# Substitutions in a minibinder against Acinetobacter immunity protein 22

The target was immunity protein 22 from Acinetobacter.

Target sequence: MQKDNYVSIWVGVLDSSNSLDNYTFNNYSLDGECEGSTFSNKFEIDFVDDDLIEKSFFSLSSDLGVVLDGFSYCEKIIKEINLKLDFPINSIILVYNYLYNLERKTSEDITFFCAVPYK

Starting binder sequence: VEKEVYISPANIRDALRNYPGFAAWLREAIERGLGAELRPGGSVKIILVDPEARRRLRELRELRR

Predicted structure:
Amino acid sequence: MQKDNYVSIWVGVLDSSNSLDNYTFNNYSLDGECEGSTFSNKFEIDFVDDDLIEKSFFSLSSDLGVVLDGFSYCEKIIKEINLKLDFPINSIILVYNYLYNLERKTSEDITFFCAVPYK
Amino acid sequence: VEKEVYISPANIRDALRNYPGFAAWLREAIERGLGAELRPGGSVKIILVDPEARRRLRELRELRR
């Protein structure tokens, strides 16, 4: 759901930076209507605003403090979460001003991690 | 660790408004190819290869208006 001052976070392991780009890329019909991305369709999100998405592909890590460095509002975000993961990731997706509360928590390679305040 | 972070257009506009020196930092990072690349659609790929550019970005973000 749209929610001011919240960011929703997904993490996972993908094959490449291009895989992450293709996963999050919004497809548009010939009429210009947004058909969503693989990401938004898999998590049943009606619309992910390209104006509010941030993402990164990186070398495998279990340290979210390192992973989140560089993202907008990362200093606030890291104070709201547990920085140690029990599993390595190489991909992360942040959707700002959005609180994910749907039932689908995992798609094959990507898992919803949490939604936290960022402001 | 080398990493590329895609920063959203809304957050770039917010940073330009709220952080003194961000515009100058971004312009230099793009021109020198050291810390940022402008993407179609207005997003910015921040390339965190240069430790000095990365450190300066963290410092700028700590100096709120």

All structures and binding outcomes here were computed, not measured.

## The third helix

In trial 1, R61N gave a far better predicted binder and became the template, the design on which further substitutions were made. In the binder's third helix, Arg61 had hydrogen-bonded to the backbone of target Gly70 and Phe71. Asn61 bonded to that of Phe71 and Tyr73 and rested against Cys74. The shorter side chain probably let the helix settle closer, since binder Leu57 and Arg64 also gained contacts.

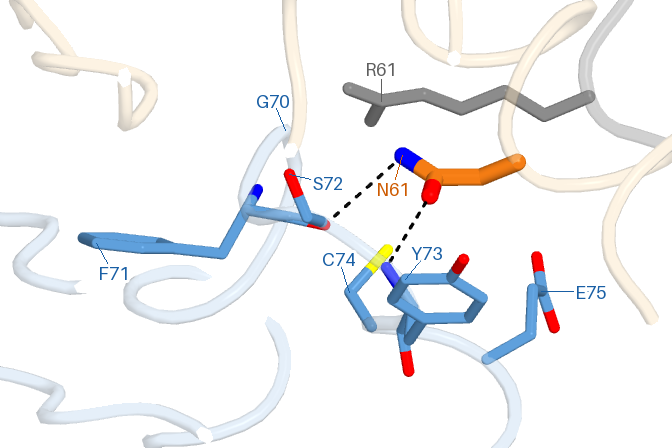
R61N near target Gly70 to Glu75, with the old side chain gray, the new one orange and target residues blue. Dashes in these pictures mark polar contacts in a single prediction; the text follows the consensus of the predictions, so the two can differ.

## The first strand and first helix

Trial 2 combined E4N, V5K and Y6K and ranked far worse. These first-strand positions had lain along target Lys55 and Ser56, with binder Val5 against target Phe71. No reliable complex emerged, perhaps because lysines suited neither that aromatic ring nor the positive Lys55.

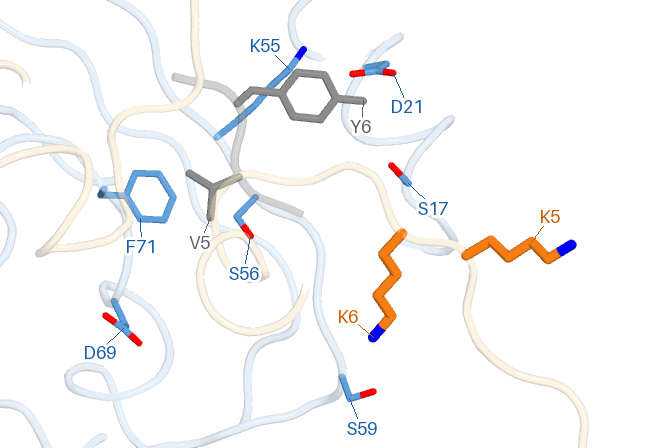
V5K and Y6K overlaid on the template's pose, near target Lys55, Ser56 and Phe71.

Trial 3, with E4L, P9H and N61D, also ranked far worse, and its placement was uncertain. Aspartate lacks the amide donor that binder Asn61 could offer the target backbone, but the substitutions were not separated here.

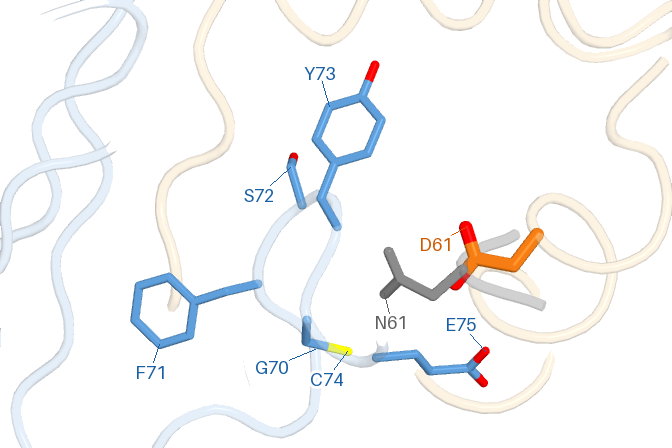
N61D beside target Phe71, Tyr73 and Cys74.

In trial 4, P9H alone made a far poorer predicted binder. Pro9, at the start of the binder's first helix, had rested on target Asp51. Histidine kept that contact and added a hydrogen bond, while binder Arg13 lost its salt bridge to Asp51. Proline's rigidity may have helped position the helix.

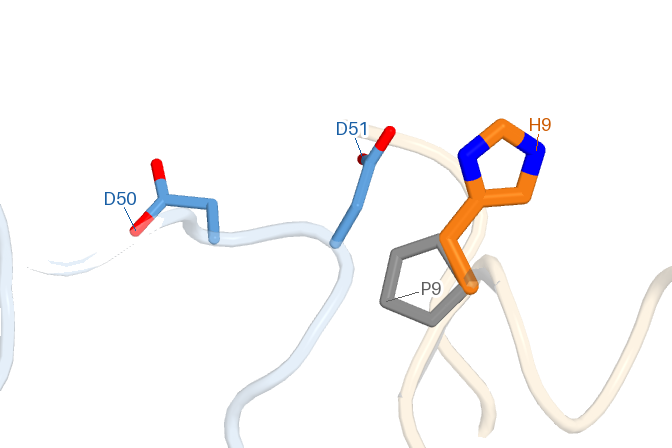
P9H beside target Asp50 and Asp51.

Trial 5 introduced A10L, which ranked far worse. Binder Ala10 had sat against target Asp51, close enough for their backbones to hydrogen-bond. The variant could not be placed reliably, suggesting too little room for leucine.

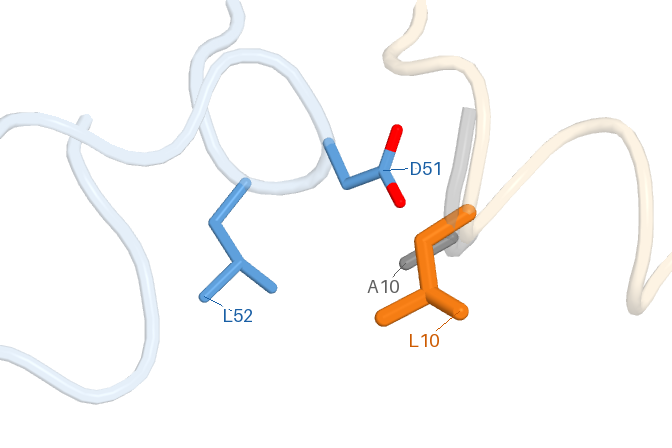
A10L beside target Asp51 and Leu52.

S8A, in trial 6, ranked better and was carried forward. In the loop before the binder's first helix, Ala8 gave up serine's side-chain hydrogen bond to target Glu54, kept the backbone one, and extended its packing from Leu52 and Glu54 to Ile53. A snug methyl group apparently suited this site better than a hydroxyl.

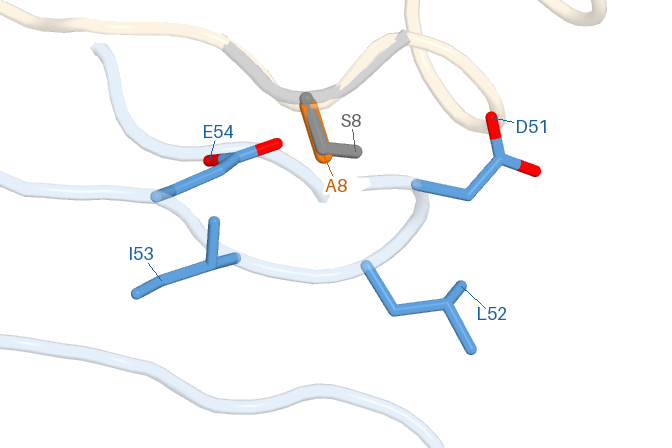
S8A against target Leu52, Ile53 and Glu54.

Trial 7 brought together V5I, Y6R and R13H and ranked about level with the template, which was retained. Binder Ile5 reached target Gly70 as well as Phe71. Binder Arg6 formed a salt bridge with target Asp21 but approached the like-charged Lys55, while position 13 lost its bridge to target Asp51. Gains and losses may have cancelled.

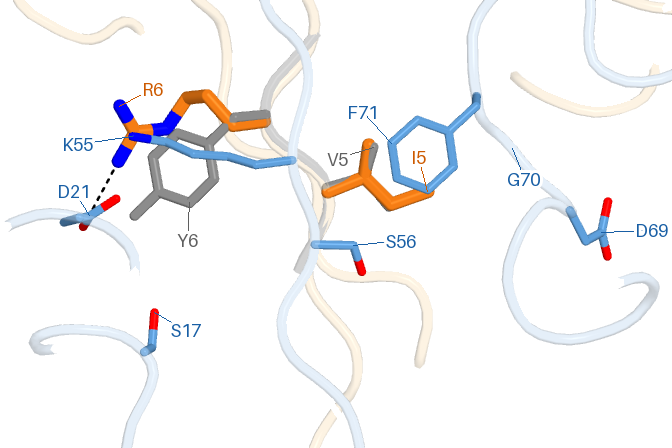
Y6R and V5I near target Asp21, Lys55, Gly70 and Phe71.

In trial 8, V5M was a poorer predicted binder. Methionine touched target Ser56 and Gly70 in addition to Phe71, but binder Asn61 lost its hydrogen bonds to the target backbone, and binder Arg58 its salt bridge to target Asp69. The longer side chain may have displaced the third helix.

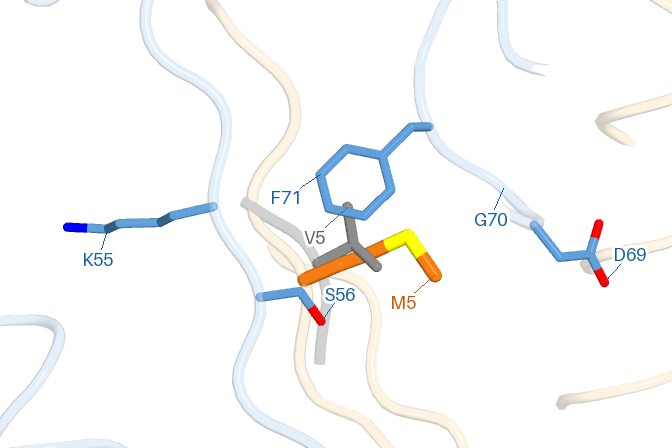
V5M among target Ser56, Gly70 and Phe71.

Trial 9, Y6V, ranked worse. Like tyrosine, valine lay against target Lys55 and paired with its backbone. Binder Arg39 gained a salt bridge to target Asp21 but came near Lys55, and binder Asn61 lost its contacts with target Phe71, Tyr73 and Cys74. That distant loss may have been the main cost.

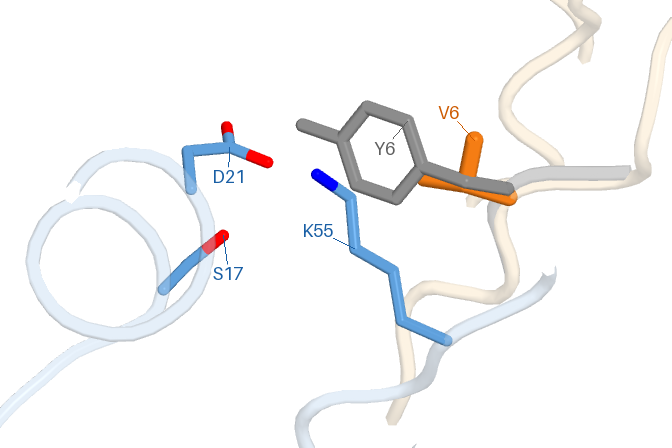
Y6V near target Ser17, Asp21 and Lys55.

## The third helix and the strand pairing

Y6T, R54K and N61H together ranked far worse in trial 10. Binder Thr6 preserved the contacts with target Lys55, and position 54 still only grazed target Asp69. Binder His61 kept the bond to target Phe71 but not to Tyr73, and binder Leu57 left target Gly70. The ring may have been too bulky for close helix packing, although its effect was not isolated.

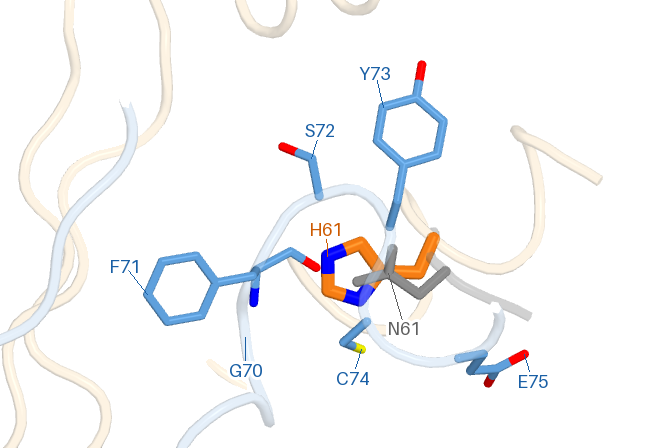
N61H near target Phe71, Ser72, Tyr73 and Cys74.

In trial 11, E62R left the ranking essentially unchanged and was not kept. Binder Glu62 had lain near the like-charged target Glu75, which arginine scarcely reached. That repulsion seemed to matter little.

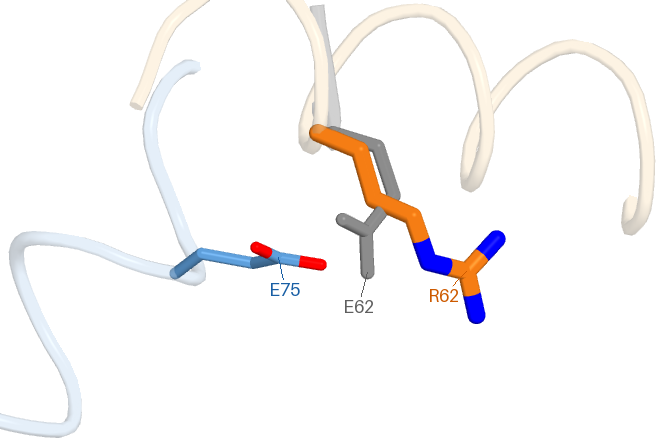
E62R near target Glu75.

Trial 12 combined K3I, P9Y and D14V, yielding a far poorer predicted binder with no dependable placement. Binder Lys3 had hydrogen-bonded to the backbone of target Val66, Val67 and Asp69, which an isoleucine side chain cannot do, whereas binder Asp14 had only brushed target Tyr73. Losing binder Pro9, already costly in trial 4, could also have explained the result.

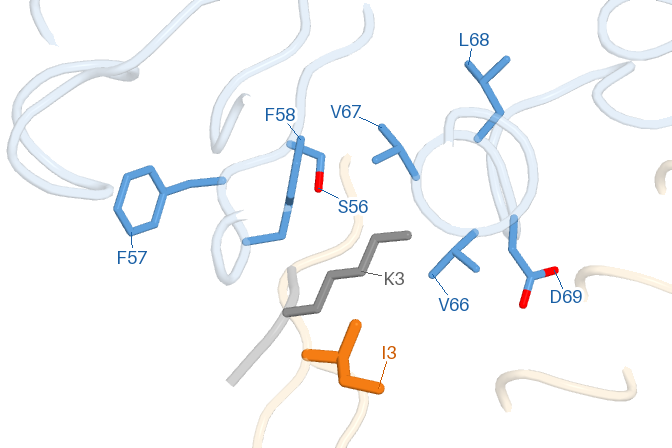
K3I overlaid on the template's pose, near target Phe58, Val66, Val67 and Asp69.

In trial 13, Y6V, V49A and R65Q produced a better predicted binder, which became the template. Binder Val6 still contacted target Lys55, binder Gln65 replaced arginine against target Glu75, and loop position 49 remained without a lasting contact. Binder Val1, Pro9 and Arg39 gained contacts with target Phe58, Asp50 and Asp21, respectively. Because Y6V alone had ranked worse, the gain presumably depended on one or both accompanying substitutions.

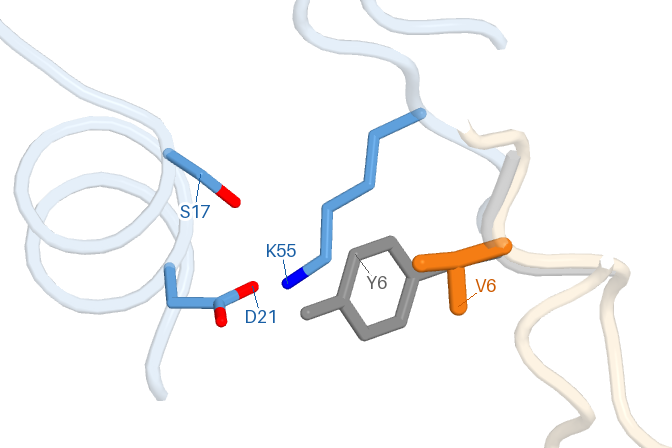
Y6V beside target Ser17, Asp21 and Lys55.

## The first strand and the surrounding helices

I7H ranked far worse in trial 14. Ile7, at the end of the binder's first strand, had packed against target Glu54, and the variant gave no trustworthy complex. A polar ring probably fitted poorly in place of the branched hydrocarbon.

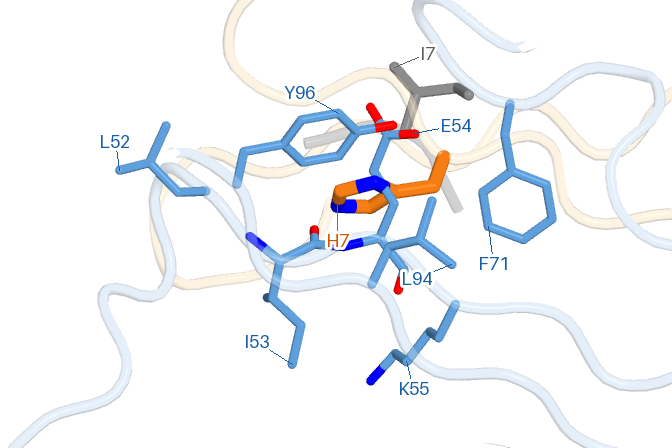
I7H overlaid on the template's pose, near target Glu54, Phe71 and Tyr96.

Trial 15, comprising V5I, V6Y and A49T, was a comparable predicted binder, so the template stood. Binder Ile5 added contact with target Ser56, while position 6 stayed paired with target Lys55 and position 49 made no stable contact. Binder Arg39 lost both its attraction to target Asp21 and its repulsion from Lys55, possibly an even trade.

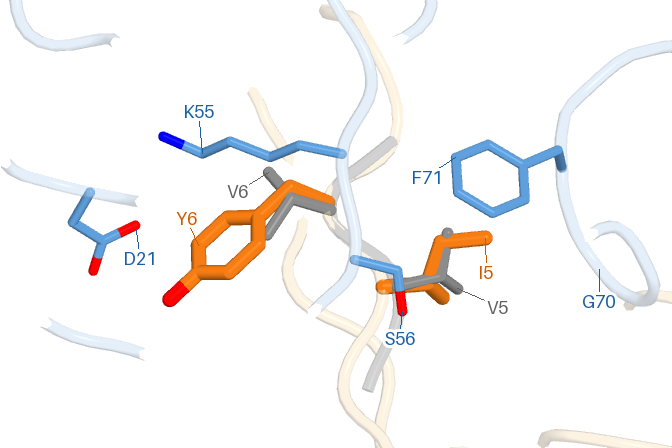
V5I and V6Y near target Lys55, Ser56, Gly70 and Phe71.

With D14E, I47S and L57V, trial 16 ranked better and supplied the next template. Binder Val57 met target Gly70 as leucine had, binder Glu14 remained marginal to target Tyr73, and position 47 had no persistent contact before or after. Binder Leu48 gained packing against target Asp69, while binder Val1 lost its packing on the target. These shifts did not clearly explain the improvement.

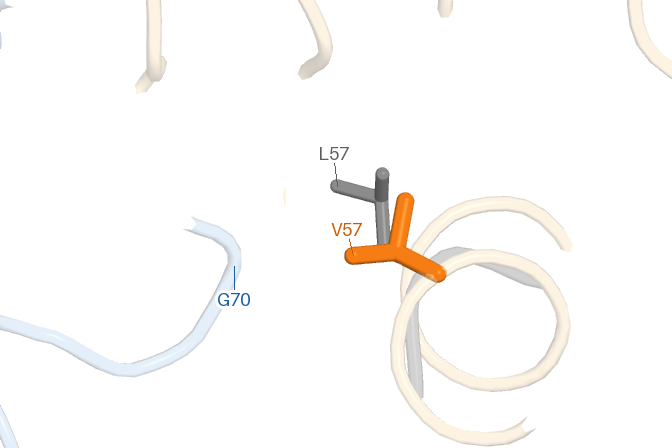
L57V beside target Gly70.

In trial 17, I7E gave a far poorer predicted binder that could not be positioned with confidence. It put a carboxylate where isoleucine had touched target Glu54. Charge repulsion was plausible, but the similar result with histidine pointed to lost nonpolar packing as a shared cause.

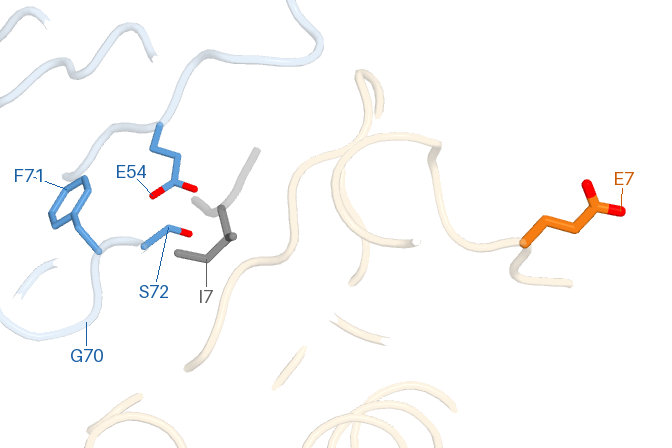
I7E overlaid on the template's pose, near target Glu54, Phe71 and Ser72.

Trial 18 applied N11F, R13N and E14R to the first helix and ranked far worse. Binder Asn11 had hydrogen-bonded to target Glu54 and Ser72, and binder Arg13 had paired with target Asp51. None of the new residues held a steady contact, and the binder shifted, losing packing at Ile7, Ala8 and Leu48. Since trial 7 had tolerated replacing Arg13, losing Asn11 may have mattered more, though it was never tested alone.

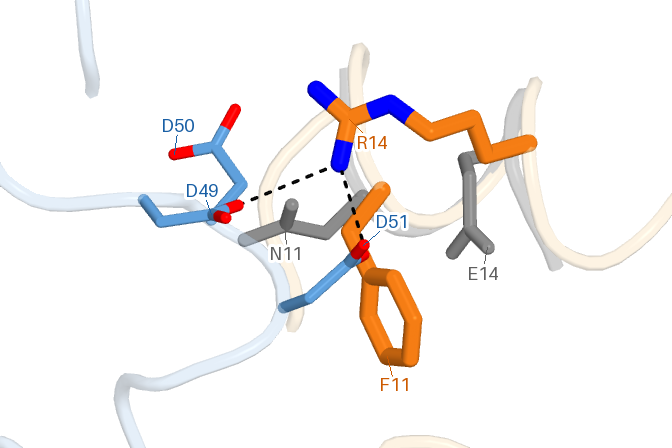
N11F and E14R near target Asp49, Asp50 and Asp51, with the template overlaid on the new pose.

## The whole interface

The best design came from trial 16 and was a far better predicted binder than the start, with a confidently modelled interface. It carried Y6V, S8A, D14E, I47S, V49A, L57V, R61N and R65Q.

Final binder sequence: VEKEVVIAPANIREALRNYPGFAAWLREAIERGLGAELRPGGSVKISLADPEARRRVRELNELRQ

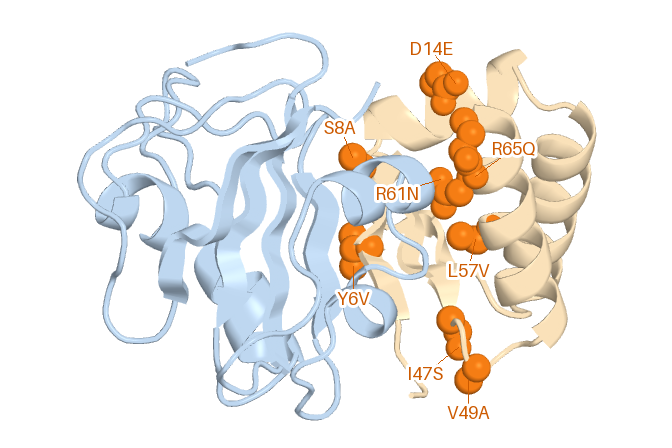
The final complex, with the target pale blue, the binder pale orange and side chains that differ from the start as orange spheres.

The predictions favored a binder strand paired with the backbone of target Lys55 and Ser56, with valine or isoleucine at position 5 against target Phe71 and isoleucine at position 7 against target Glu54. Along target Asp51 to Glu54, they favored the binder's compact Ala8, Pro9 and Ala10. At position 61, a short neutral amide bonding to the backbone of target Phe71 and Tyr73 gave the largest gain. Binder Lys3, Asn11, Arg13 and Arg58 supplied hydrogen bonds and salt bridges, although their individual worth was not established.

Binder position 62 tolerated a charge reversal, and the preference at position 6 depended on accompanying substitutions. The predictions disfavored methionine at position 5, polar or charged residues at 7, bulk at 9 and 10, and combinations that removed Lys3, Asn11 or Asn61.